Binder mutations against an enoyl-CoA hydratase/isomerase

How can a small protein grip a surface where charged side chains lie among aromatic rings, prolines and other nonpolar groups? This loop-rich site on an enoyl-CoA hydratase/isomerase from Pseudomonadota poses that problem to a 64-residue minibinder. All structures and binding changes here are computed, not measured.

Target: MLRIDRVSPALVRMTIDRPPANALTLDLIQALADTLVRFGEAAEAPAVILTGAGQRFFSAGGDIREIETQADIALPRMRVFHHLLTVLENYRCPLLCAVNGYAVGGALELVLYADYVVASEDARFGFPEINHGLLPAAKGMRQAMNRLGRRVAERLLYSGELVSAPEAQAMGLVDEVVPSQDVQDRARVVAEALRLKDMHLFAAIKRTFNDAPLMTDAQLEARTLSDMQDYLSRAETAAARERFLQRKARQTHD

Starting binder: MSFLDKLGDPSQLSEARLRELYRRAEAVNERMEADPDAPVTEEERELVVLLYGYLGARPELRED

Here is the predicted structure of the unmutated complex.
């Protein structure tokens, strides 16, 4: 189902483990959302690595056979999926995907909200929905446009074709392509490095990226000043600045 | 080209071809479910992608 491995106090790996293809059931979608909400409410929210079990699939997407046989369940399920996308969008610490294999449909929508994506060289990506008589969530399609630009998003969504990991990297969907055996460790290294940054500042950057398309210049100025008042008063920011100034002072004596 | 790329738009395939693909995809899915380490080809992985997409949206294809 969903496995949770606490790698360290500051880092959790969440594994989609539903043989054989890691398909996203309603229960899995709900568990992912509830778990991330709980982590985000903790005093020391962890960085999260989202991955699939095995080497073949990150996830094949939603189990459409459940949806098609129970149409009166399909709309409520999509509301829960939209909620999960919103939870991913607003996760206040680093969210990474370690893409161990195929990531298609709803699974690719999850990947689009990652702050960093490490992919196996054997991974494949796409939105086959148009060829299947379906659509991705409108929120997921918007995210594809935001992350990839409209032209690249159009190619994926209109063709329904799967792209290779190197192609996905060239598109800006994937940050790193590595051998399959290295995916988990490489994601861990990046997650640890990101988690060492000031998480208050990390979250502020993410909020600005999420909010800015809907803000006027005056609202952006107010956000700038409000964020600045906040981080100038925080002891953790003051400590980081002091360490930087001490390093510069030592360089000038050398 | 990948198997899915070569297959093209499944809506253009005959019902007989789709029923064959469904049977093949289900057999792969069952084999992988029974043994997580079973050897599978890239084509077989893509059959499973098709199962969780187009074929799954067509439940009538499961009937004999």
């Amino acid at each position: 189902m969903l496995r949770i491995d606490r790698v360290s106090p500051a880092l959790v790996r969440m594994t989609i483990d539903r043989p054989p293809a890691n398909a996203l059931t309603l229960d899995l979608i709900q568990a992912l959302a509830d778990t991330l909400v709980r982590f985000g409410e903790a005093a020391e929210a962890p960085a999260v690595i989202l991955t699939g079990a095995g080497q073949r699939f990150f996830s094949a997407g939603g189990d459409i056979r459940e949806i098609e046989t129970q149409a009166d369940i399909a709309l409520p399920r999509m509301r829960v999926f939209h909620h999960l996308l919103t939870v991913l969008e607003n996760y206040r610490c680093p969210l990474l995907c370690a893409v161990n294999g195929y990531a298609v449909g709803g699974a690719l929508e999850l990947v689009l909200y990652a702050d960093y994506v490490v992919a196996s060289e054997d991974a494949r990506f796409g939105f086959p929905e148009i060829n299947h008589g379906l659509l991705p969530a409108a929120k997921g399609m918007r995210q594809a446009m935001n992350r990839l630009g409209r032209r690249v998003a159009e190619r994926l969504l209109y063709s329904g074709e799967l792209v290779s990991a190197p192609e996905a990297q060239a598109m800006g969907l994937v940050d790193e392509v590595v051998p399959s055996q290295d995916v988990q460790d490489r994601a861990r290294v990046v997650a640890e490095a990101l988690r060492l940054k000031d998480m208050h500042l990390f979250a502020a950057i993410k909020r600005t990226f999420n909010d800015a398309p809907l803000m006027t210049d005056a609202q952006l100025e107010a956000r700038t000043l409000s964020d600045m008042q906040d981080y100038l008063s925080r002891a953790e920011t003051a400590a980081a600045r002091e360490r930087f100034l001490q390093r510069k002072a030592r360089q000038t004596h050398d | 080209m990948s198997f899915l790329d070569k297959l093209g738009d499944p809506s253009q395939l005959s019902e007989a071809r789709l029923r064959e693909l469904y049977r093949r995809a289900e057999a792969v899915n069952e084999r992988m479910e029974a043994d997580p380490d079973a050897p599978v080809t890239e084509e077989e992985r893509e059959l499973v992608v098709l199962l969780y997409g187009y074929l799954g949206a067509r439940p009538e294809l499961r009937e004999d």

Tyr54Gln changes a binder loop residue that rests against target His132 and forms a backbone hydrogen bond with it. Does the mutation favor binding or disfavor it?

Prediction: Neither, it seems, so the starting design stays. Glutamine loses the hydrogen bond but still touches His132, suggesting that the ring is dispensable.

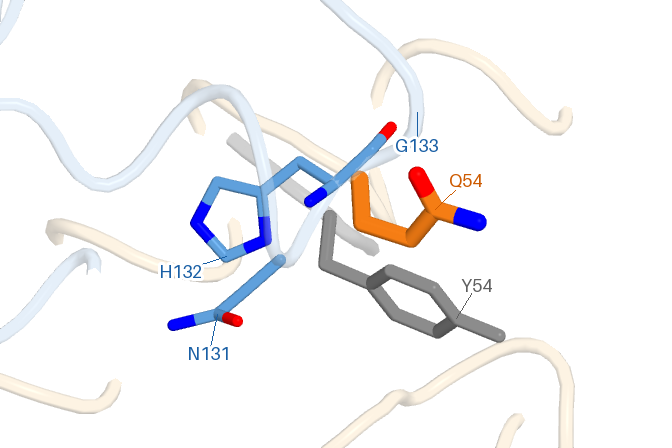
Tyr54Gln beside target Asn131, His132 and Gly133, with the old side chain gray, the new one orange and target residues blue. In every panel, a dashed line is a polar contact in that particular model; some don't hold up in repeat predictions, and the text doesn't count them.

Val49Tyr enlarges a residue in the binder's third helix that contacts target Val104. Is its effect on affinity enhancing, neutral or detrimental?

Prediction: Enhancing, and this becomes the best design so far. Tyrosine reaches target Phe57, Tyr102 and Leu162 as well as Val104. Wider nonpolar coverage may help, though other contacts shift too: binder Arg45 gains hydrogen bonds to the target backbone, while binder Leu4 leaves Leu162.

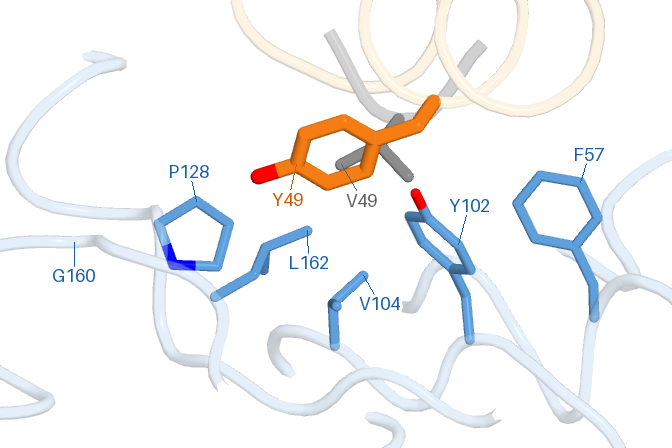
Val49Tyr among target Phe57, Tyr102, Val104 and Leu162.

Leu51Tyr replaces a third-helix leucine that grazes target Arg65. How does this variant bind compared with the best design so far?

Prediction: Far more weakly, and it is set aside. No reliable bound arrangement emerges, and leucine's faint contact does not explain why.

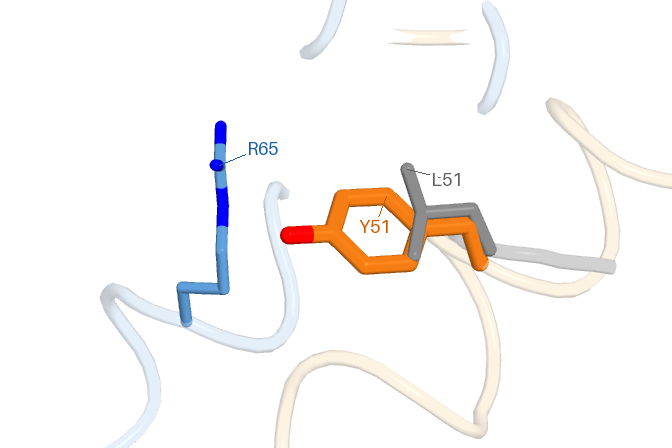
Leu51Tyr beside target Arg65.

Ala57Gly removes a binder loop methyl group lying against target Ile64. Does binding drop?

Prediction: Yes, it drops, so alanine stays. Glycine hardly reaches Ile64, and that small nonpolar contact may matter in this version of the binder.

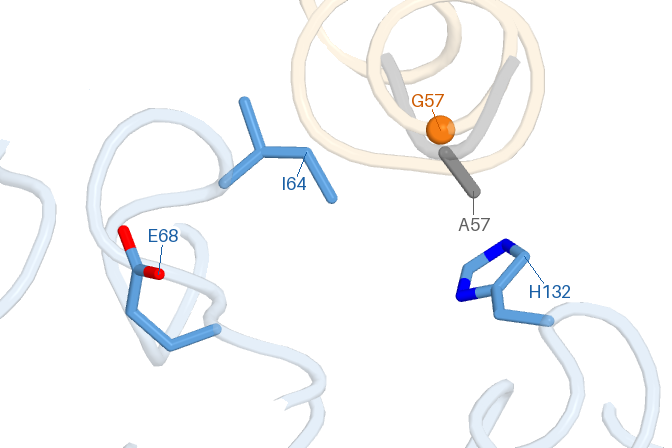
Ala57Gly with target Ile64, Glu68 and His132.

Gly53Gln adds a side chain where the third helix skims target Ile64 and His132. Does it compromise binding?

Prediction: Yes, severely, and glycine is retained. The variant cannot be placed with confidence, perhaps because glutamine finds no room between helix and target.

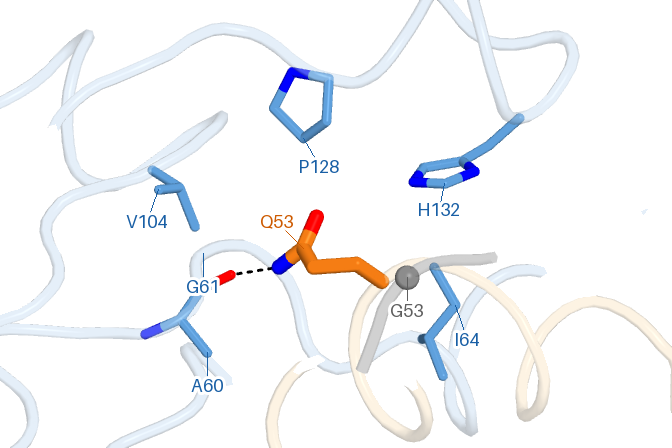
Gly53Gln among target Ala60, Ile64, Val104 and His132.

Thr41Trp alters a binder loop residue whose backbone hydrogen-bonds to target Arg56. Might it make a weaker binder?

Prediction: Yes, a weaker binder, so threonine stays. Tryptophan makes no lasting target contact, and its bulk may pull the loop away from Arg56.

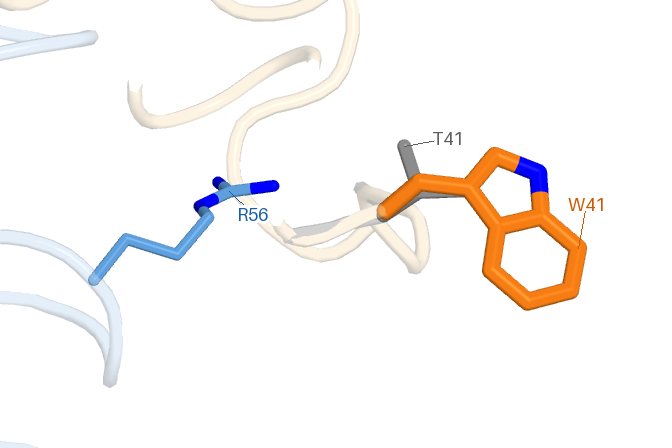
Thr41Trp beside target Arg56.

Gly56Met replaces a binder loop glycine that brushes target Ile64, Arg65 and Glu68. Is binding favored or disfavored?

Prediction: Strongly disfavored, and the mutation is dropped. The binder has no convincing placement. The loop may need glycine's small size or the unusual backbone angles it allows.

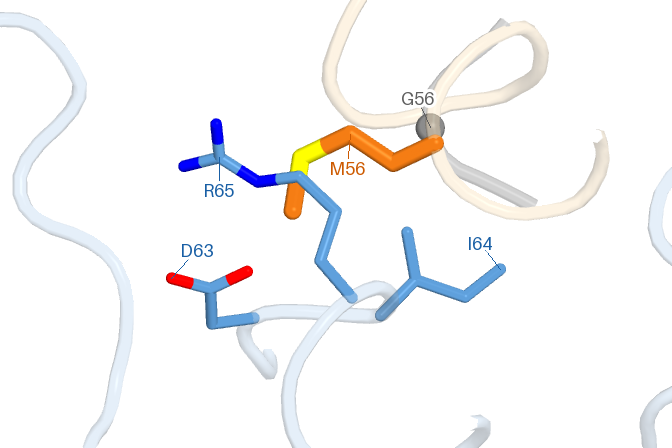
Gly56Met laid onto the earlier design's pose, near target Asp63, Ile64 and Arg65.

Tyr52Val shrinks a third-helix residue nestled against target Ala21, Ala23, Ala60 and Asp63. Is this enhancing, neutral or detrimental?

Prediction: Highly detrimental, so tyrosine stays. No dependable complex emerges. Valine is probably too short to span this alanine-rich patch, and its branched side chain is less suited to a helix.

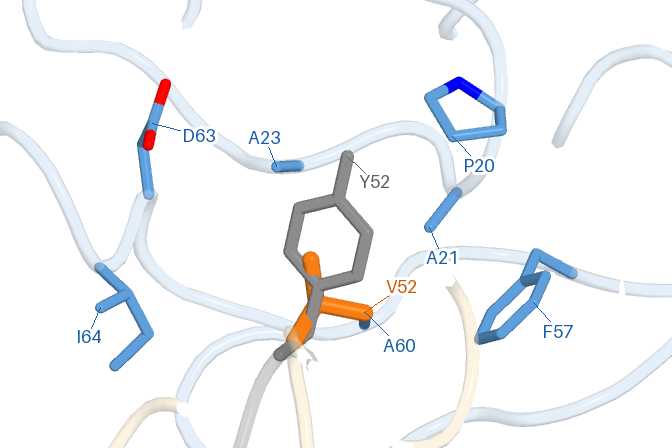
Tyr52Val among target Ala21, Ala23, Ala60 and Asp63.

Val40Gln and Leu51Arg change a binder loop residue and a third-helix residue that lightly touch target Arg56 and Arg65, respectively. How does this variant compare with the best design so far?

Prediction: It binds far more weakly, and neither mutation is kept. Its position on the target is uncertain. The new arginine might repel Arg65, but the two effects cannot be separated.

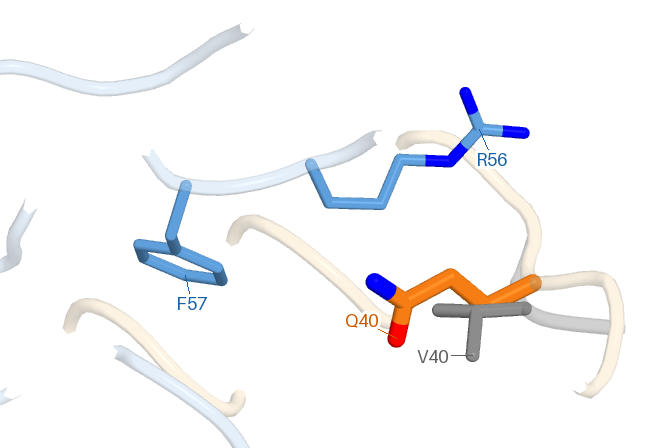
Val40Gln beside target Arg56 and Phe57.

Glu42Lys reverses a third-helix charge paired with target Arg56, while Tyr54Trp enlarges the loop residue whose backbone bonds to target His132. Does binding drop?

Prediction: Yes, sharply, and both are discarded. With no trustworthy bound arrangement, this variant alone cannot show which mutation is responsible.

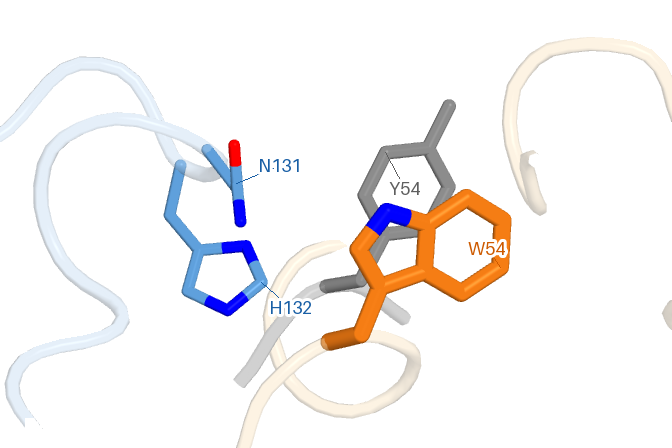
Tyr54Trp beside target Asn131 and His132.

Glu42Lys now comes alone, replacing the glutamate that forms the salt bridge to target Arg56. Does it compromise binding?

Prediction: Yes, severely, so glutamate stays. Again the binder finds no clear placement, plausibly because nearby target arginines repel lysine. The charge reversal suffices for a large loss, leaving the effect of Tyr54Trp unknown.

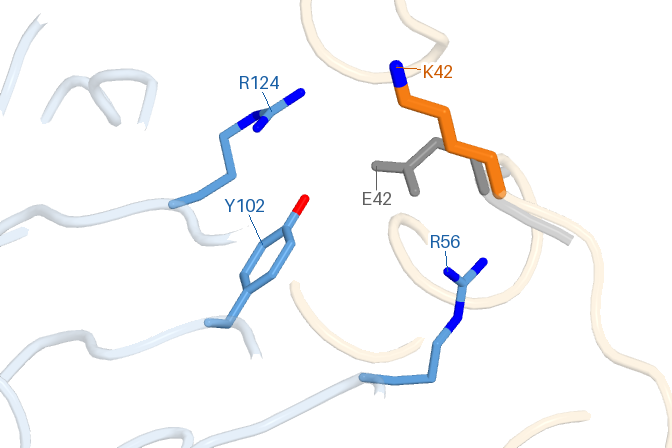
Glu42Lys laid onto the earlier design's pose, near target Arg56, Tyr102 and Arg124.

Pro10Val changes a binder loop residue that currently lacks a steady contact. It comes with Tyr49Val, which removes the ring touching target Phe57, Tyr102, Val104 and Leu162. Might the pair make a weaker binder?

Prediction: Much stronger, in fact, and both are carried forward. Val10 forms a backbone-to-backbone hydrogen bond with target Asn131 and leans on target His132. Val49 keeps only Val104, while binder Asp5 gains a hydrogen bond to the backbone of Leu162. Only Pro10Val now separates this design from the start, so it accounts for the gain over that sequence. Unlike proline, valine has a backbone NH and greater freedom to turn, either of which may help the loop pair with the target.

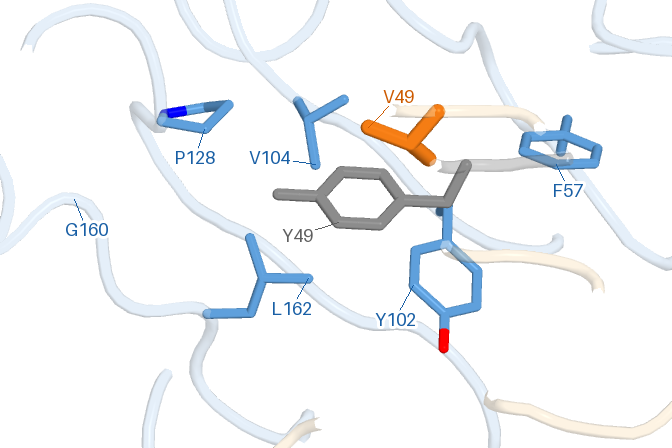
Tyr49Val among target Phe57, Tyr102, Val104 and Leu162.

Leu51Tyr returns in this new background, where the leucine just grazes target Ile64. Does it favor binding or disfavor it?

Prediction: It favors binding and joins the best design so far. Tyrosine lies against target Arg65, and binder Tyr52 gains contact with target Pro20. An aromatic face suits arginine's flat, charged end. Since the same mutation fared badly before, its benefit seems to depend on binder positions 10 and 49, singly or together.

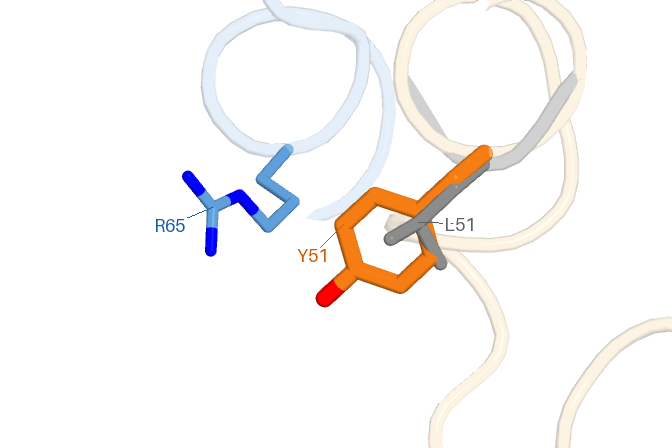
Leu51Tyr beside target Arg65.

Val10Tyr enlarges the loop residue that pairs with the backbone of target Asn131 and touches target His132. How does this variant bind compared with the best design so far?

Prediction: More weakly, so valine stays. Tyrosine touches both residues but loses the backbone pairing. Hydrogen bonds to target Leu162 and Tyr102 also disappear, although others form to target Arg65 and His132. The larger ring may nudge the binder into a poorer fit.

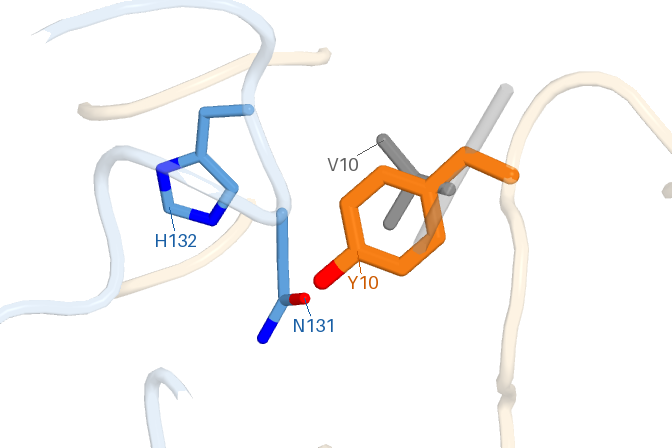
Val10Tyr beside target Asn131 and His132.

Ala57Gly is repeated, with the loop alanine now contacting target Ile64 and Glu68. Does binding drop?

Prediction: No, it holds about steady, and alanine is retained. Glycine only brushes target Ile64, Arg65 and Glu68. Contacts gained elsewhere may now make the methyl group less important.

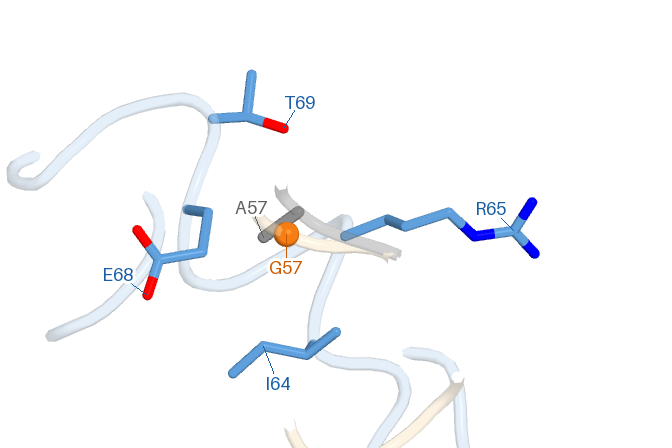
Ala57Gly with target Ile64, Arg65, Glu68 and Thr69.

Gly56Trp and Arg58Glu alter the same loop, where glycine skims target Ile64 and Arg65 and arginine forms a salt bridge with target Glu68. Do they compromise binding?

Prediction: Yes, greatly, and neither is kept. Tryptophan rests on Arg65, but the new glutamate has no stable partner. Loop distortion, repulsion from Glu68 or both could be responsible.

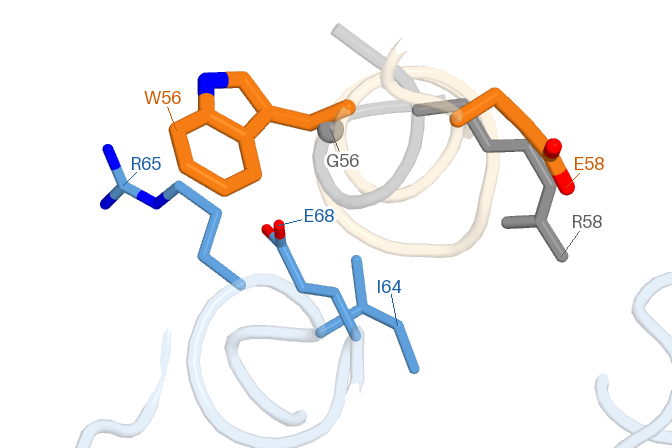
Gly56Trp and Arg58Glu near target Ile64, Arg65 and Glu68.

Ser11Arg changes a binder loop residue with no lasting contact, while Ala57Gly trims the residue touching target Ile64 and Glu68. Might this be a weaker binder?

Prediction: Not weaker, just about equivalent, so the best design so far stands. Arg11 reaches target Gly133, Gly57 keeps only glancing contacts, and binder Arg58 loses its salt bridge to Glu68. That bridge may be dispensable, or the new contact may offset its loss.

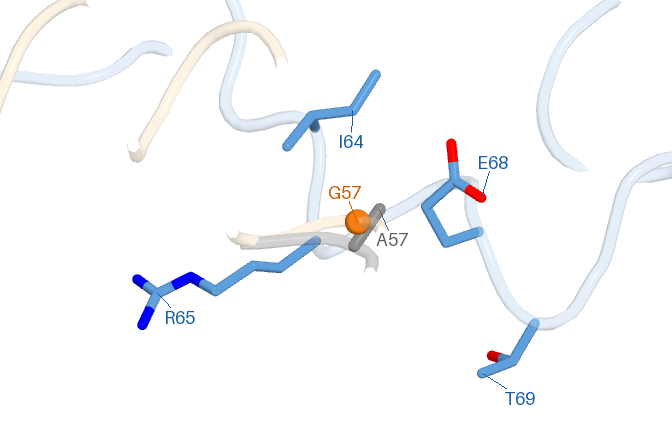
Ala57Gly with target Ile64, Arg65, Glu68 and Thr69.

The best design overall carries Pro10Val and Leu51Tyr. It has a confidently modelled interface and is predicted to bind far better than the start.

Final binder: MSFLDKLGDVSQLSEARLRELYRRAEAVNERMEADPDAPVTEEERELVVLYYGYLGARPELRED

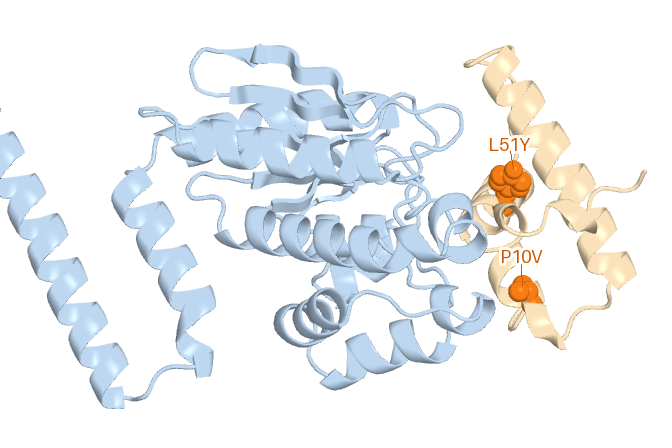
The final complex, with the target pale blue, the binder pale orange and the side chains changed by Pro10Val and Leu51Tyr as orange spheres.

The predictions favor an interface built around the binder's third helix, with Tyr52 covering the target's alanine-rich patch, tiny Gly53 beside it, and acidic Glu42 near target Arg56 and Arg124. They also favor valine over proline or tyrosine at binder position 10, where the backbone pairs with target Asn131.

Other preferences depend on context. Binder Tyr49 helps alongside Pro10 but is untested with Val10. Binder Tyr51 suits target Arg65 when Val10 and Val49 are present, yet does badly with Pro10 and Tyr49. Position 54 tolerates glutamine in the starting design, and alanine is the safer choice at 57. The predictions argue against lysine at binder position 42, tryptophan at 41, shrinking Tyr52 to valine, and large side chains in place of Gly53 or Gly56.